# A Nanobody Against the Helix and Strand Face of an ArsR-Type Protein

A lone tyrosine projects from a β-strand at this site on a bacterial HTH arsR-type domain-containing protein. Around it, helices, strands and loops present a mixture of charged, polar and nonpolar side chains. The binder is a nanobody, and each trial alters the incumbent, the best design so far. All structures and outcomes here are computed predictions of the interface, not measurements.

Target sequence: MELTNVALICKALGDSNRLEIVQMLSDGEKCGCRLLEKFEITQPTLSHHMKILVECGLVNDRKEGKWHHYSLNCDTLLEFKNFIGSLTCESCCDKKDSCC

Starting nanobody: QVQLQESGGGLVEAGGSLRLSCLGSGLTSLNYNIGWFRQAPGKEREFVASILLRFGNTNYADSVKGRFTISRDNAKNTVYLQMSSLKPEDTAVYYCAGWRNGEDDVWGQGTQVTVSS

Numbering runs sequentially along each chain and follows no antibody scheme. Every substitution is in the nanobody.

At the start, CDR3 does much of the work: Trp99 lies against the target's Asp61 and Lys63, while Arg100 and Asp105 form salt bridges with its Glu55 and Lys63. CDR1 also reaches the target's Glu55, and CDR2 its Cys56, Gly57 and Asn60. Framework residues Phe37 and Phe47 meet the target's Lys63 and Arg62, respectively.

## Trial 1: Gly102Ala

Gly102, in CDR3, only grazes the target's Ser47. With alanine here, the nanobody is much less likely to bind, by the model, and finds no reliable pose. So faint a contact does not explain the loss. The loop may need a backbone conformation that favors glycine, or may lack room for a methyl group.

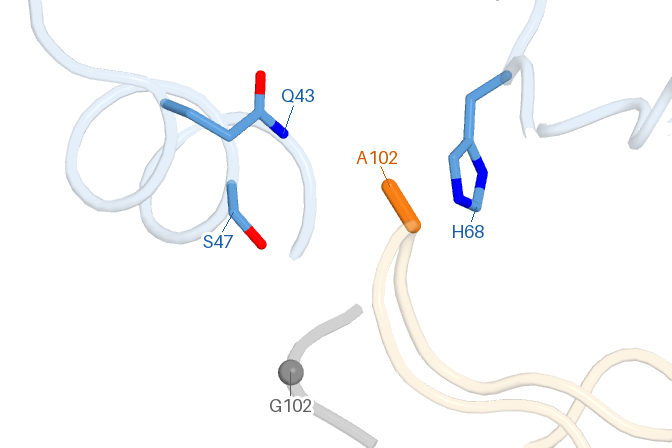
Gly102Ala laid onto the earlier design's pose near target Gln43, Ser47 and His68, with the old side chain gray, the new one orange and target residues blue. The close-ups each come from a single predicted structure, whose polar contacts are dashed; the text follows the consensus of the predictions, so the two can differ.

## Trial 2: Leu52Gly/Asn101Tyr

Leu52 of CDR2 brushes the target's Val54. Asn101 of CDR3 rests against the target's Lys51, makes a backbone hydrogen bond with it and also hydrogen-bonds to Tyr70. The model rates the double variant far less likely to bind and cannot place it with confidence. Glycine could loosen CDR2 and tyrosine could crowd the target, but the effects cannot be separated.

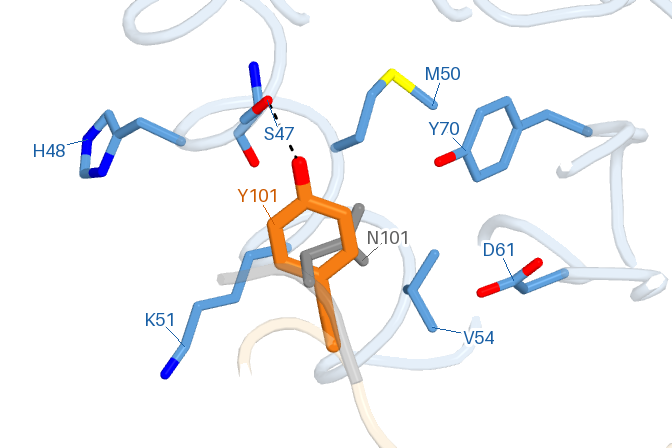
Asn101Tyr with target Ser47, His48, Met50, Lys51, Val54, Asp61 and Tyr70.

## Trial 3: Asn33Lys

Asn33, in CDR1, makes marginal contact with the target's Val54 and Asp61. Predicted binding becomes much less likely with lysine, and no dependable pose emerges. Although an aspartate is nearby, the long, charged side chain may not fit where the short amide does.

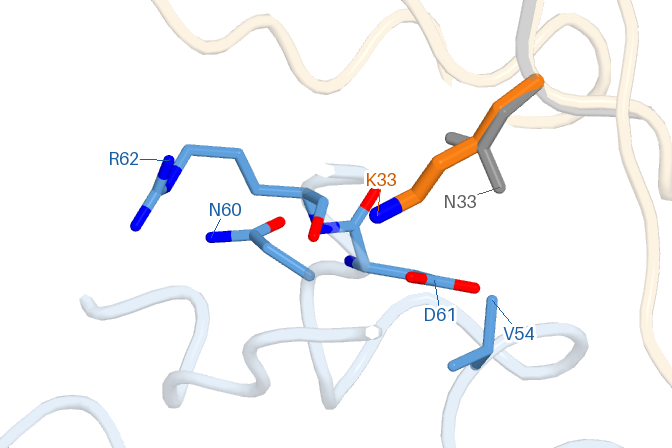
Asn33Lys laid onto the earlier design's pose, with target Val54, Asn60, Asp61 and Arg62.

## Trial 4: Asn101Leu

Asn101 touches the target's Lys51 and hydrogen-bonds to its backbone partner there and to Tyr70. The leucine variant is more likely to bind, by the model, and becomes the incumbent. Leu101 gives up the bond to Tyr70 but keeps the backbone bond with Lys51, and it nestles against Met50, Lys51 and His68. Better coverage of nonpolar surface probably outweighs the lost polar contact.

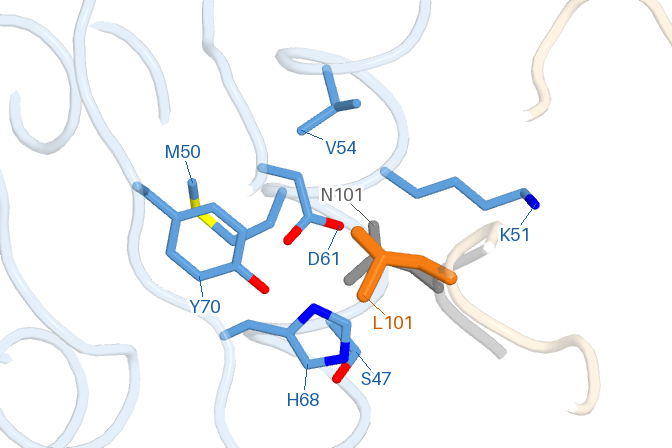
Asn101Leu with target Ser47, Met50, Lys51, Val54, Asp61, His68 and Tyr70.

## Trial 5: Leu101Phe

Leu101 now sits among the target's Met50, Lys51 and His68. Phenylalanine leaves the nanobody far less likely to bind in the prediction, with no settled pose. Both side chains are hydrophobic, so size or shape is the probable cause: a six-membered ring may be more than this recess accepts.

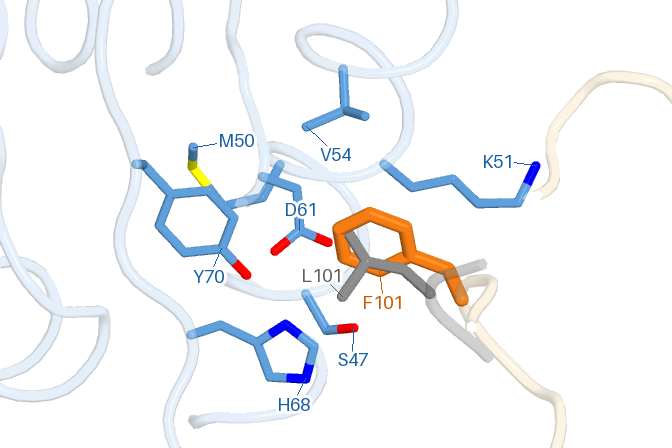
Leu101Phe with target Ser47, Met50, Lys51, Val54, Asp61, His68 and Tyr70.

## Trial 6: Asn57Glu/Leu101Gln

Asn57 of CDR2 hydrogen-bonds to the target's Asn60 and touches Asn73, while Leu101 occupies the recess by Met50. By the model, the pair is much less likely to bind, and its placement is uncertain. Glutamate cannot donate a hydrogen bond as asparagine can, and glutamine trades compact nonpolar packing for a flexible amide. Either or both could be responsible.

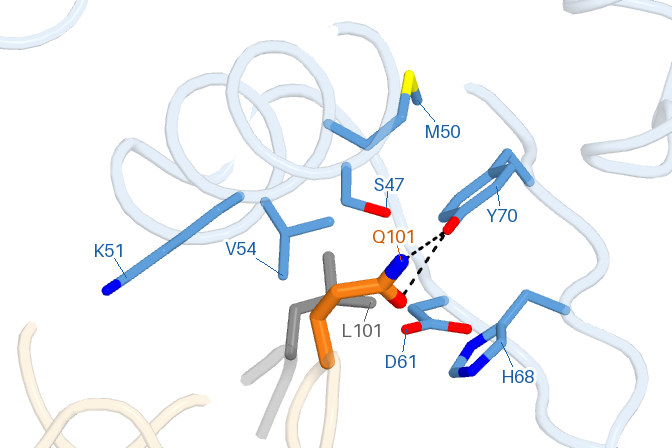
Leu101Gln with target Ser47, Met50, Lys51, Val54, Asp61, His68 and Tyr70.

## Trial 7: Ser29Asp/Leu52Asn

Ser29 of CDR1 has no persistent contact with the target, and Leu52 just reaches its Val54. The modelled likelihood of binding is about the same, so the incumbent stays. Neither new residue engages the target steadily. Elsewhere, gains and losses may cancel: the nanobody's Asn59 gains a hydrogen bond to the target's Asn60, for example, while its Asn31 loses one to Glu55. Leucine's light contact appears dispensable.

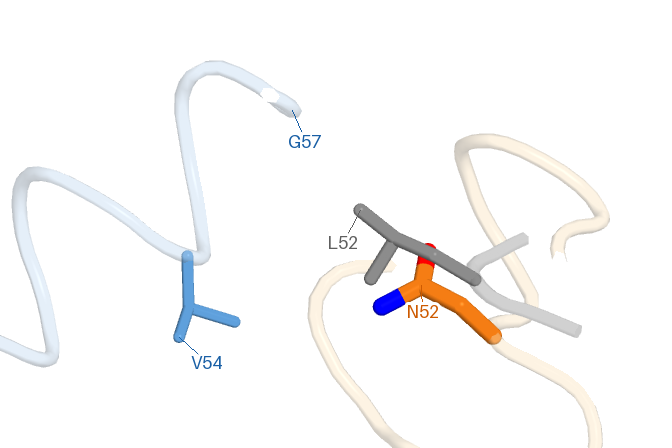
Leu52Asn with target Val54 and Gly57.

## Trial 8: Asn31Glu/Arg100Lys

Both residues address the target's Glu55, Asn31 through a hydrogen bond and packing, Arg100 through a salt bridge. Arg100 also lies near the like charge of the target's Lys51. This variant is far less likely to bind, according to the model, which finds no convincing pose. Glu31 would put a negative charge beside Glu55, and lysine lacks arginine's broad hydrogen-bonding group, but neither change is tested alone.

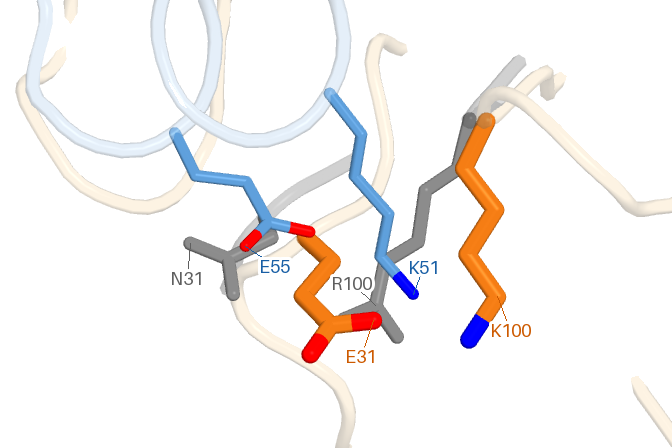
Asn31Glu/Arg100Lys with target Lys51 and Glu55.

## Trial 9: Asn59Gln

Asn59, in CDR2, skims the target's Asn60 and Arg62. Glutamine makes the nanobody more likely to bind, by the model, and is carried forward with Leu101. Gln59 lies against both target residues and hydrogen-bonds to the backbone of Asp61, although the nanobody's Phe55 loses a contact with the target's Asn5. The extra methylene seems to bring the same amide chemistry within reach of the strand.

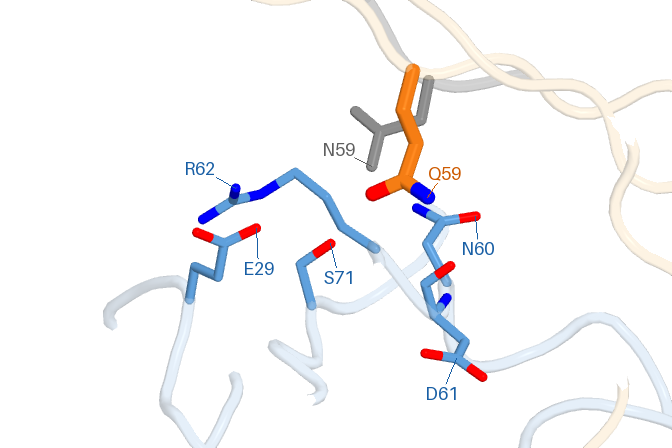
Asn59Gln with target Glu29, Asn60, Asp61, Arg62 and Ser71.

## Trial 10: Trp99Tyr/Leu101His

Trp99 hydrogen-bonds to the backbone of the target's Asp61 and leans on Lys63. Leu101 contacts the target's Met50, Lys51 and His68. Together the substitutions give a design that the model finds more likely to bind, and both enter the incumbent.

Tyr99 preserves the bond to Asp61 and lies along Asp61 and Lys63. His101 fits against Ser47, Met50, Lys51 and Tyr70, keeps the backbone bond with Lys51 and restores the hydrogen bond to Tyr70. Its small, polar ring may combine leucine's packing with asparagine's bonding, though the gain belongs to the pair. Meanwhile, the nanobody's Gln59 shifts its hydrogen bond to the target's Ser71, and its Phe37 and Asn57 lose some packing.

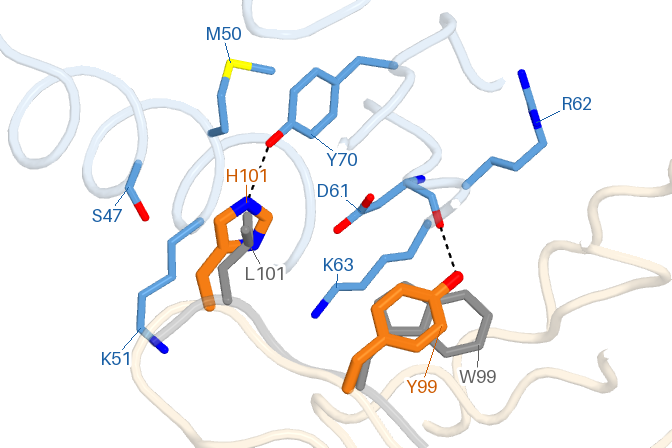
Trp99Tyr/Leu101His with target Ser47, Met50, Lys51, Asp61, Arg62, Lys63 and Tyr70.

## Trial 11: Arg100Met

Arg100 pairs with the target's Glu55 while sitting close to the positive Lys51. With methionine, the computed design is less likely to bind. Met100 scarcely reaches Glu55. Neutralizing this position removes both an attraction and a possible repulsion, and the result suggests that the salt bridge matters more.

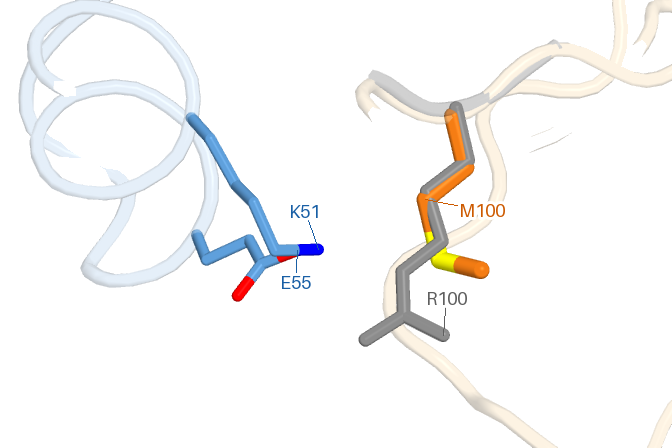
Arg100Met with target Lys51 and Glu55.

## Trial 12: Leu52Phe

Leu52 still makes only glancing contact with the target's Val54. The phenylalanine variant is more likely to bind, by the model, and takes over as incumbent. Phe52 presses against Val54 and Glu55, and the nanobody's Asn57 regains contact with the target's Asn73. The ring probably covers helix surface that leucine hardly reaches, which would also explain why asparagine was tolerated here: there was little contact to lose.

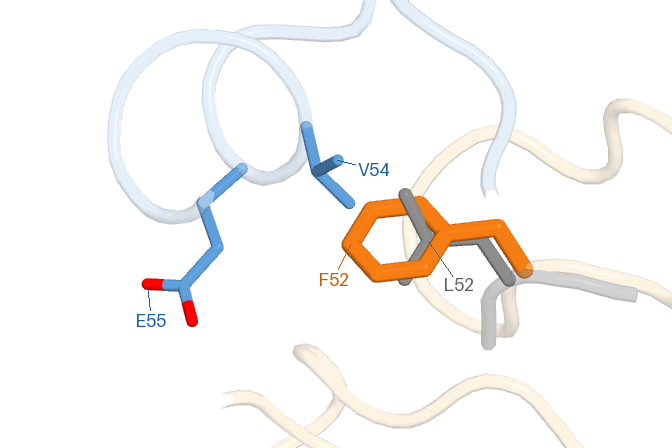
Leu52Phe with target Val54 and Glu55.

## Trial 13: Asn33Arg

Asn33 remains in slight contact with the target's Val54 and Asp61. Arginine makes binding much less likely in the model. Arg33 does form a hydrogen bond to the target's Asn60, so the contacts alone do not explain the decline. Taken with the lysine result, it suggests that a long, positive side chain is poorly accommodated here.

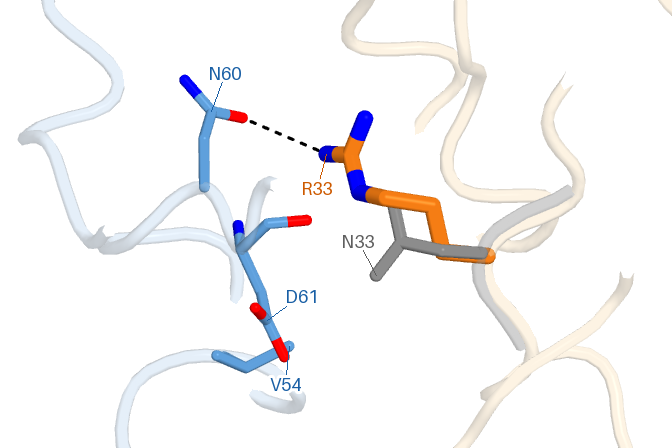
Asn33Arg with target Val54, Asn60 and Asp61.

## Trial 14: Tyr99Trp/Asp105Gly

Tyr99 lies along the target's Asp61 and Lys63, hydrogen-bonding to the strand backbone. Asp105 touches Lys63 and forms a salt bridge with it. The variant is predicted to be far less likely to bind. Trp99 keeps the bond to Asp61 and packs along Asp61, Arg62 and Lys63, whereas Gly105 has no lasting contact. The lost ion pair is a plausible cause, but the return to tryptophan may also contribute.

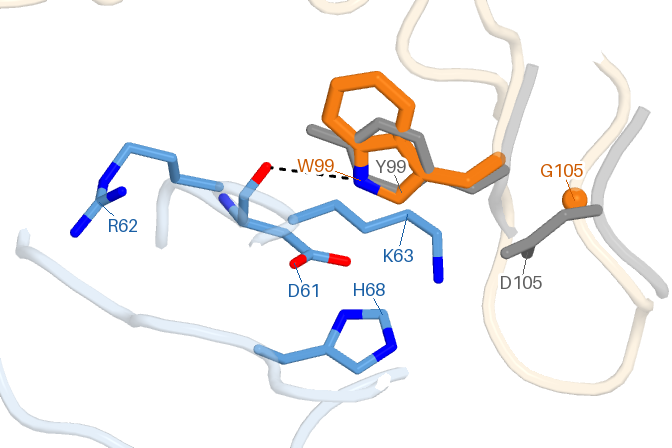
Tyr99Trp/Asp105Gly with target Asp61, Arg62, Lys63 and His68.

## Trial 15: Phe52Arg

Phe52 covers the target's Val54 and Glu55. By the model, an arginine here is much less likely to support binding, and no trustworthy pose results. Arginine could in principle pair with Glu55, but the nanobody's Arg100 already does so. A bulky charge over Val54 is probably a poor replacement for a nonpolar ring.

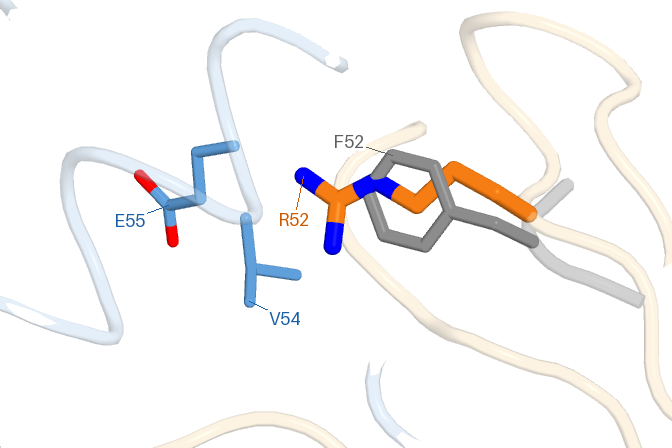
Phe52Arg with target Val54 and Glu55.

## Trial 16: Asp105Gln

Asp105 holds the target's Lys63 through packing and a salt bridge. The model judges the glutamine variant less likely to bind. Gln105 hardly meets Lys63, and new hydrogen bonds elsewhere, including one from the backbone of the nanobody's Glu103 to that lysine, do not compensate. This single substitution supports the inference that the negative charge at 105 is useful.

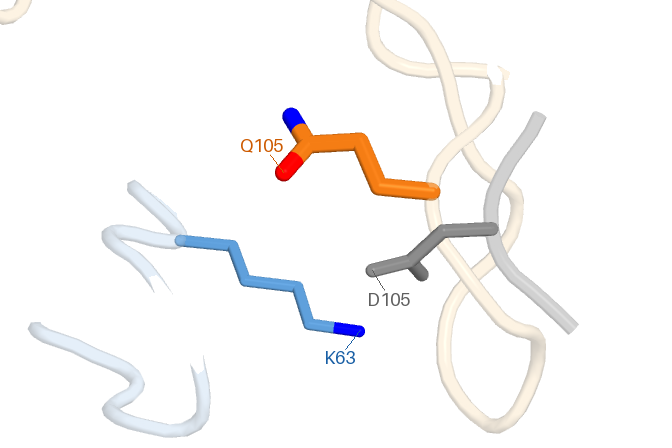
Asp105Gln with target Lys63.

## Trial 17: Tyr99Asp

Tyr99 rests on the target's Asp61 and Lys63 and bonds to the backbone there. With aspartate, the nanobody is far less likely to bind, by the model. Asp99 gains a salt bridge to Lys63, but it sits near the like charge of Asp61 and loses the ring's packing on that residue and the backbone bonding. Repulsion and lost coverage probably outweigh the new ion pair.

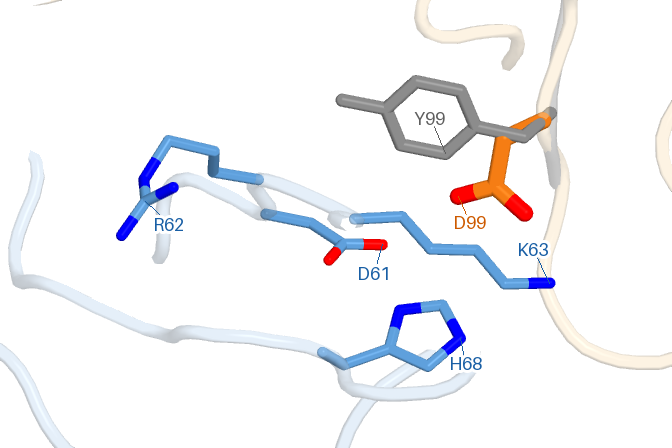
Tyr99Asp with target Asp61, Arg62, Lys63 and His68.

## The final design and what the target favors

The best design comes from trial 12 and differs from the start by Leu52Phe/Asn59Gln/Trp99Tyr/Asn101His. By the model, it is far more likely to bind than the starting nanobody, and its interface is predicted with confidence.

Final nanobody: QVQLQESGGGLVEAGGSLRLSCLGSGLTSLNYNIGWFRQAPGKEREFVASIFLRFGNTQYADSVKGRFTISRDNAKNTVYLQMSSLKPEDTAVYYCAGYRHGEDDVWGQGTQVTVSS

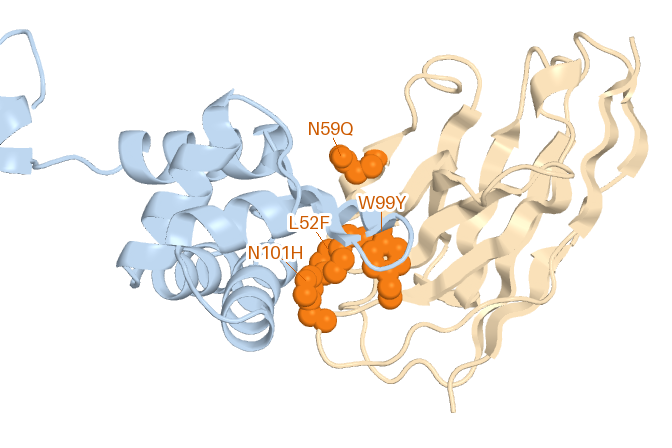
The final complex, with the target pale blue, the nanobody pale orange and the side chains that differ from the start as orange spheres.

The predictions favor a CDR3 that spans the target's helix and strands with a charge pair at each side: Arg100 for the target's Glu55 and Asp105 for its Lys63. Position 99 suits an aromatic residue that can cover the target's Asp61 and Lys63 and hydrogen-bond to the backbone. Position 101 suits a medium-sized side chain against the target's Met50 and Lys51, either leucine or, alongside Tyr99, a histidine that also bonds to the target's Tyr70.

In CDR2, the predictions favor phenylalanine at 52 over the target's Val54 and Glu55, and glutamine at 59 to reach the strands. The nanobody's Asn31, Phe47, Phe55 and Asn57 complete the interface, though none is tested alone.

They disfavor lysine or arginine at 33, arginine at 52, aspartate at 99, phenylalanine at 101, even a methyl group at 102, and the loss of either salt bridge. Added reach helps at some lightly contacting positions, but a nearby opposite charge is not in itself a reason to introduce a charged side chain.